The target is HsaB, the reductase subunit of a putative flavin-dependent monooxygenase from Mesorhizobium.

Target sequence: MNVPLVGTSAHAPFAAGRDLFKTVSSHWPSGVAVITATADDKSLHGLTMSAVIALSLDPMQYLISVDKTSNTLPVLKATRRFCINFLSSRQQDVCMLFASKAADKFASVSHRISDTGLPLIEGAVSHIVCDVNSVISSGDHEIMIGDVRDIEHAGGDPLIHFKRSFHTVQPG

Starting minibinder sequence: NILKDFIEKRIEELQAELQEVMQALDPDITLTGENYDEVLPVAYKIIYLKRVLREGTDKNEEAVIEWLKKNQ

The two are predicted to dock like this:
């Protein structure tokens, strides 16, 4: 069933749409996270993501949105468990490593393993362990709703992504 | 320690370079496409220097200084 998007039907689409969409989207500042998972064979996986939303308080849930081309997505779907590692302002290198298809990312990054086998990236502002509640396919991404099982909060200055650049915040 | 301070300053410079390389790419809106391999050479330099700071600069000082000269 084909349902056209508003203003994007089969007729003359918005010609500069993709570049303007990316520009506008980059003007909504976000934190940056690495989503980590452990495969059934115990190999460690992870990907960088800015699309993280605190979704619900009761029950406590986060939403993440994963590109369908991600090498980590099959692991997330199969194991249905992940950790959200909110990165600190000092972790741009970690951010970019997990935003790539580099082999053996975890050999380069200091981490520990949770009680449930998930990688917890050291130096992160917070760790949030989730069980996948539901998966929703939309466009070129898969949305995953995670039920929160554990939270650790170390604090510190967050890594911010804004206008395609990394920033930090200074409290006022 | 002067070498430690120099390494920390070098990490800051590399972080700026990392941002410049990243901005030249056509990124995903969510960063989730794992499409940033071109930034890896800069990212690995930062990772290496952070490891040096973590393990202590005194243990491999000559190698670190030579690396810093080579990677200016």

All structures and binding outcomes here are computer predictions, not measurements.

Trial 1 makes the binder replacements L31->S/E34->T, and predicted affinity decreases. In the binder's loop, L31 rests against target V32, T48 and H161, while serine trades that packing for a hydrogen bond to target D67. Binder E34 forms salt bridges with target K101 and K105, which a short, neutral threonine cannot keep. Either loss could be responsible, and the starting design remains the current lead.

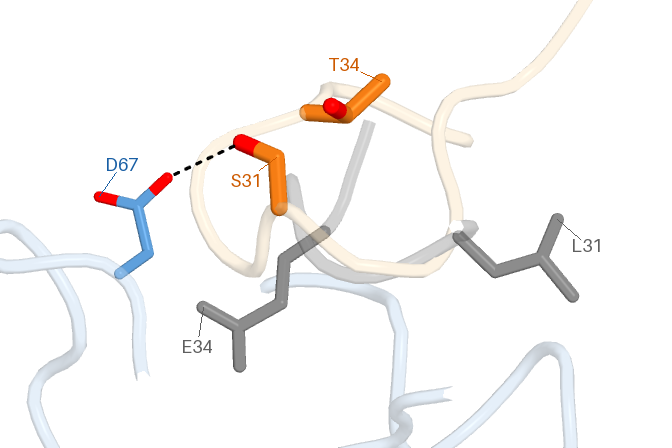
L31->S and E34->T near target D67, with old side chains in gray, new ones in orange and target residues in blue. Only one of the repeated predictions is pictured each time, with dashes for its possible hydrogen bonds; only those that persist from model to model count as bonds in the text.

Trial 2, Q23->D/I29->F, is expected to give a weaker binder. On the binder's first helix, aspartate gives up glutamine's hydrogen bond to target S165 and its packing against R164. In the loop, phenylalanine still meets target F21 and S25 but loses K22. Both sites shed contacts, so neither can be singled out.

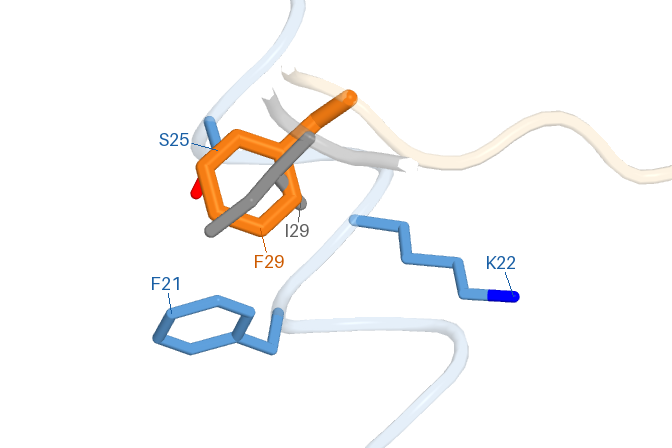
I29->F beside target F21, K22 and S25.

In trial 3, Y36->I/I47->V is strongly disfavored by the calculation. Binder Y36, in the loop, lies against target M96 and A99 and shares a backbone hydrogen bond with the latter. Binder I47, on the second helix, touches target D93 and S108. Smaller side chains may fill these spaces poorly, but the variant has no reliable modelled pose to check this against.

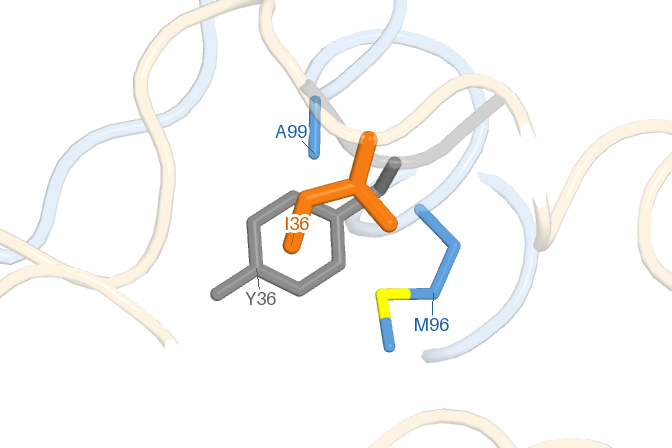
Y36->I with target M96 and A99.

Predicted affinity decreases with E34->Y/Y44->N in trial 4. Tyrosine at binder position 34 only grazes target A99, losing the salt bridges to K101 and K105 and a hydrogen bond to the N71 backbone. On the second helix, asparagine largely lets go of target L97. Together with trial 1, this suggests that the target's lysines prefer an acidic partner, though neither trial changes E34 alone.

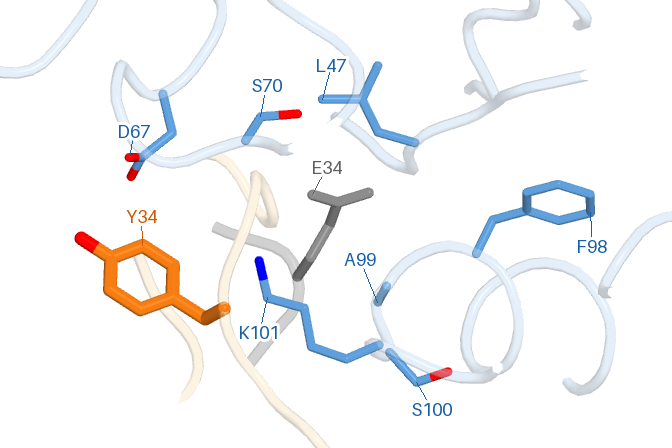
E34->Y among target L47, A99, S100 and K101.

Trial 5 pairs I29->T/I46->S, and the calculation disfavors it. Binder T29 keeps isoleucine's contacts with target F21, K22 and S25 and adds a backbone hydrogen bond to S50. Binder S46 stays against target D93 and now hydrogen-bonds to it. These contacts do not readily explain the decline, although burying less hydrophobic surface could contribute.

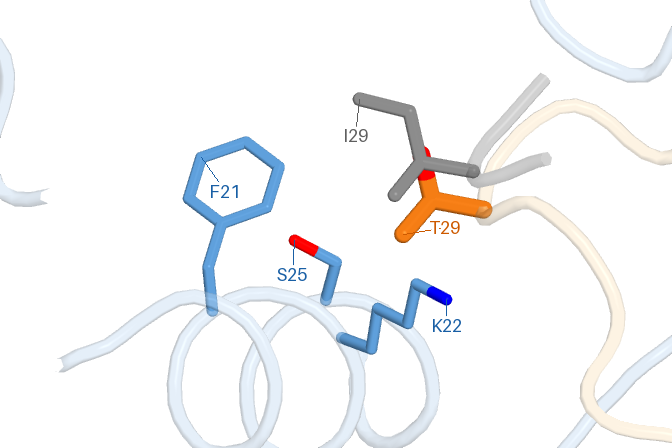
I29->T next to target F21, K22 and S25.

With M22->Y in trial 6, predicted affinity increases. Methionine on the first helix sits against target M96, S165 and F166. Tyrosine keeps target M96 and F166, reaches R164 and H161, and hydrogen-bonds to the histidine. An aromatic ring with a polar tip seems well matched to this partly hydrophobic patch. The variant becomes the current lead, and Y22 is carried forward.

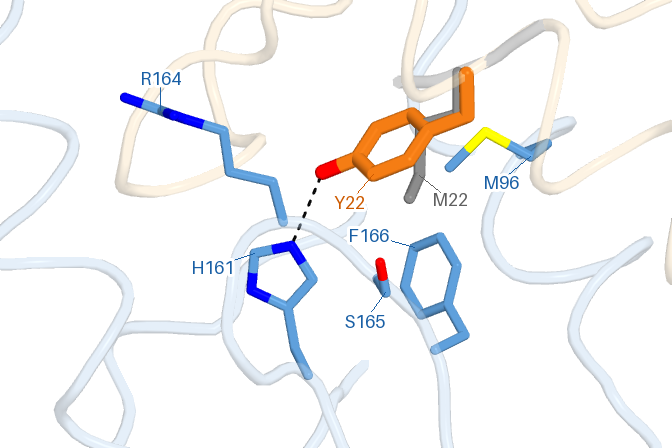
M22->Y among target M96, H161, R164, S165 and F166.

Trial 7 introduces N35->Y, and the result is expected to be a weaker binder than the current lead. This loop position keeps its backbone hydrogen bond with target A99 and gains hydrogen bonds to D67 and T69. Nearby, however, binder T32 and G33 lose their bonds to target D67 and K101, respectively, and binder E34 leaves target L47. The larger ring may gain its contacts at its neighbors' expense.

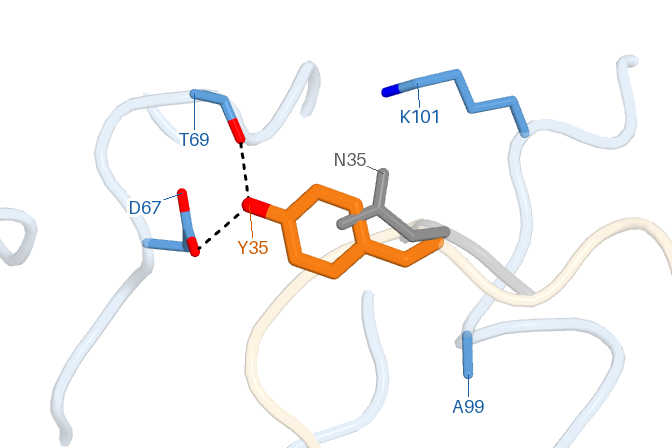
N35->Y with target D67, T69, A99 and K101.

The calculation disfavors Q19->A in trial 8. From the first helix, glutamine leans on target F166 and hydrogen-bonds to its backbone, whereas alanine merely brushes target Q92. Binder Q23 also loses its bond to target S165. The likely cost is a looser hold on this stretch of target strand.

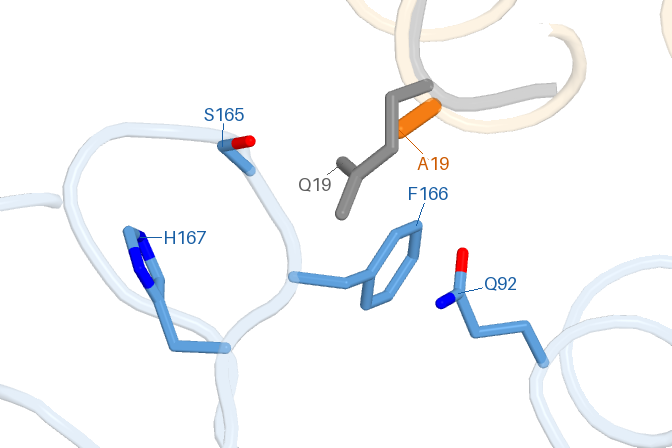
Q19->A near target Q92, S165 and F166.

Trial 9, Q23->L, leaves predicted affinity about the same. Leucine cannot make glutamine's hydrogen bond to target S165 and hardly reaches R164, but binder D26 gains a salt bridge with that arginine. The changes may offset each other, or the lost bond may matter little. The current lead keeps Q23.

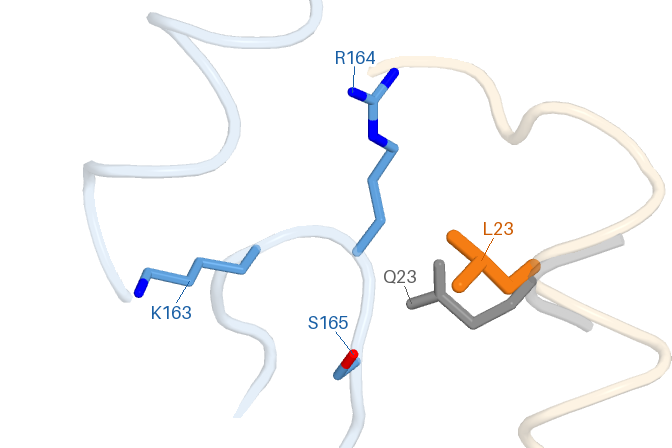
Q23->L beside target K163, R164 and S165.

In trial 10, Y22->R sharply decreases predicted affinity. Arginine still touches target M96 and F166 and hydrogen-bonds to H161, even adding a bond to the R164 backbone. It lacks tyrosine's packing against target H161 and R164, however, and binder D26, T30 and T32 lose hydrogen bonds. A flexible, positive side chain beside a target arginine is probably a poor substitute for a neutral ring.

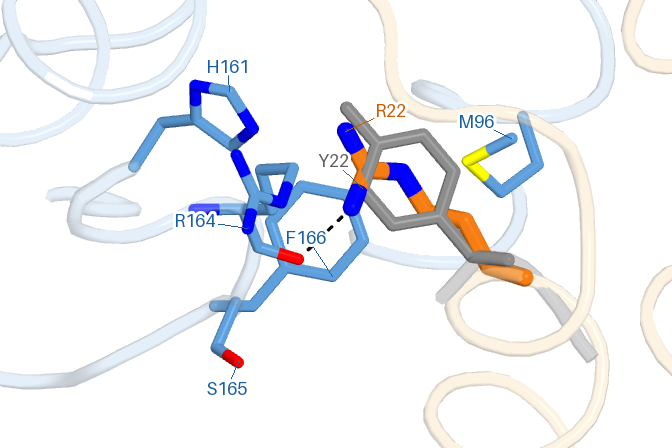
Y22->R among target M96, H161, R164 and F166.

Trial 11 combines L18->Y/Y36->K and is expected to yield a much weaker binder. On the first helix, Y18 retains leucine's contacts with target Q92 and M96 and adds F166. Binder K36 preserves the packing and backbone bond with target A99. These local contacts do not account for so large a drop. The loop may be disturbed, since binder T30 loses its bond to target H141 and binder T32 loses contacts with target M49 and D67.

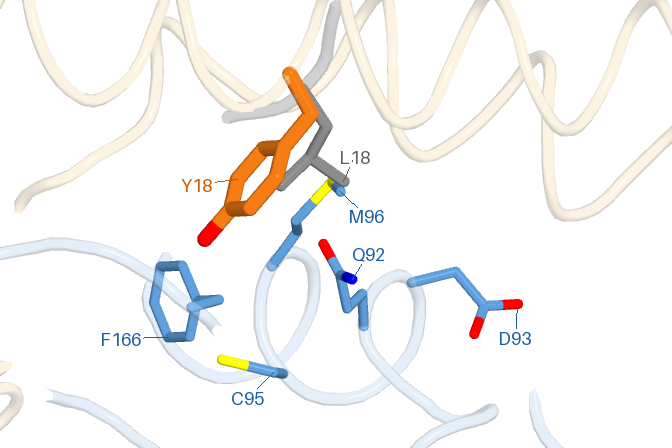
L18->Y near target Q92, D93, M96 and F166.

The calculation is essentially indifferent to Q19->S/I29->M in trial 12. Serine exchanges glutamine's hold on target F166 for a hydrogen bond to Q92. Methionine covers target F21, K22 and S25, as isoleucine does, and extends to S26. Each replacement may be tolerated, or one may compensate for the other. Neither is carried forward.

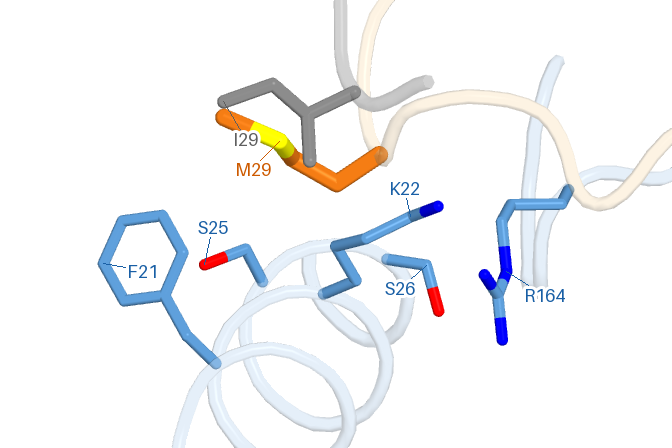
I29->M with target F21, K22, S25, S26 and R164.

Trial 13 makes Q19->K/Y22->D, and predicted affinity decreases steeply. In the current lead, both positions meet target F166, and binder Y22 also engages target M96, H161 and R164. The variant cannot be placed on the target with confidence, so its contacts are unknown. Putting a short, charged aspartate where a ring sat is plausibly costly, but the lysine may contribute too.

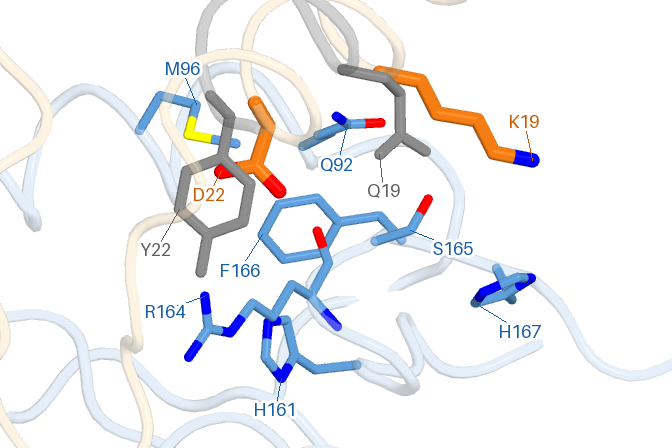
Q19->K and Y22->D near target Q92, M96, H161, R164 and F166.

T30->L/I46->K, in trial 14, is heavily disfavored by the calculation. In the loop, leucine keeps the backbone pairing with target S50 and replaces threonine's hydrogen bond to H141 with packing. On the second helix, lysine touches target D93, as isoleucine does, without forming a salt bridge. Binder Y22 also loses packing against target H161 and R164. The contacts leave the cause of this large drop unclear.

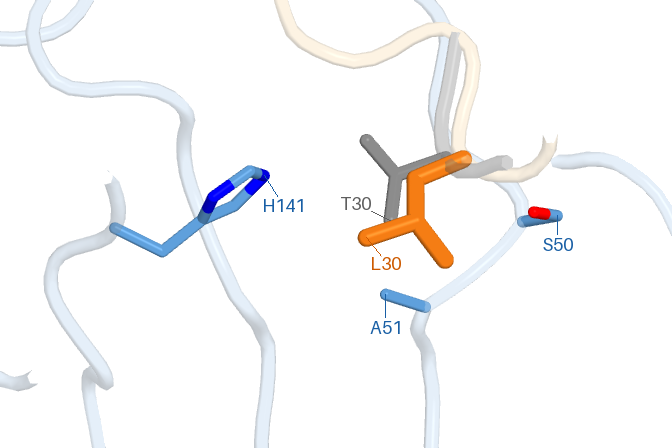
T30->L beside target S50, A51 and H141.

Trial 15 makes Q15->Y/T30->F, and the variant is expected to be a stronger binder. On the first helix, Q15 scarcely reaches target R90 and Q92, while tyrosine lies against both and hydrogen-bonds to the R90 backbone. Binder E12 gains a salt bridge with the same arginine. Binder F30 keeps the backbone pairing with target S50 and rests on H141 in place of threonine's hydrogen bond. Both replacements enter the current lead, and their contributions cannot be separated. Binder Y22 sheds the same packing as in trial 14, so that loss alone is unlikely to explain the earlier drop.

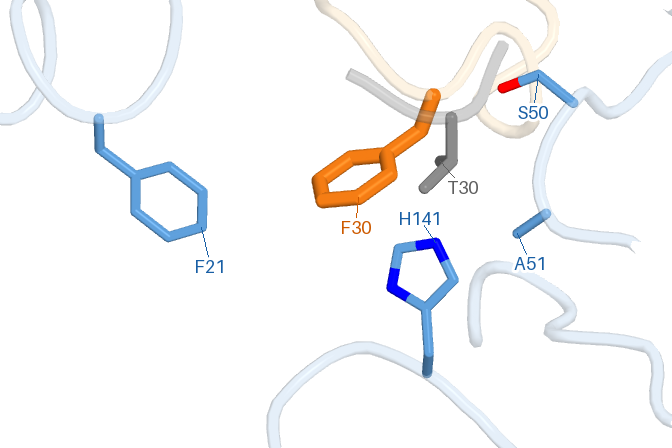
T30->F with target F21, S50, A51 and H141.

The best design in the series carries Q15->Y/M22->Y/T30->F and is predicted to bind far more strongly than the start, with a confidently modelled interface.

Final sequence: NILKDFIEKRIEELYAELQEVYQALDPDIFLTGENYDEVLPVAYKIIYLKRVLREGTDKNEEAVIEWLKKNQ

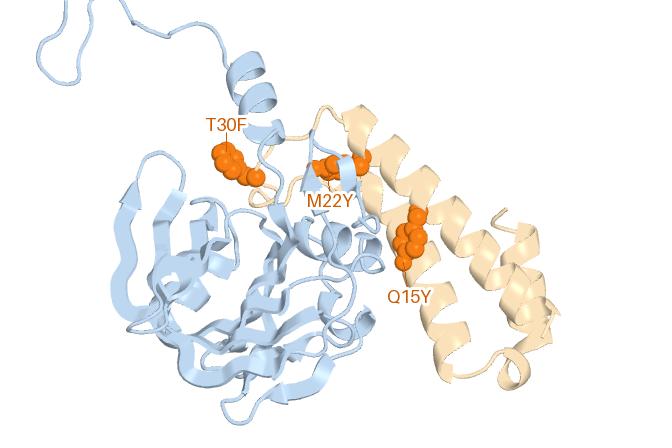
The final complex, with the target in pale blue, the binder in pale orange and the side chains of Q15->Y/M22->Y/T30->F as orange spheres.

For this target, the predictions most clearly favor tyrosine at binder position 22, where a ring can lie on target M96 and F166 while its hydroxyl reaches H161. They also favor the aromatic pair of binder Y15 and F30, facing target R90 and H141, respectively. Binder position 19 appears to benefit from a side chain that can hydrogen-bond, while position 23 accepts glutamine or leucine.

Evidence from paired replacements is less direct. In the binder's loop, it supports isoleucine or perhaps methionine at 29, leucine at 31, an acidic residue at 34 for target K101 and K105, and tyrosine at 36, with the backbone bonds to target S50 and A99 intact. On the second helix, it supports keeping Y44, I46 and I47 over the target's D93 and L97 surface.

The predictions argue against a charge at binder position 22, alanine at 19, tyrosine at 35, and combinations that shrink hydrophobic contact residues or make them polar. An added hydrogen bond is no guarantee of higher predicted affinity, especially when it costs packing or unsettles the loop.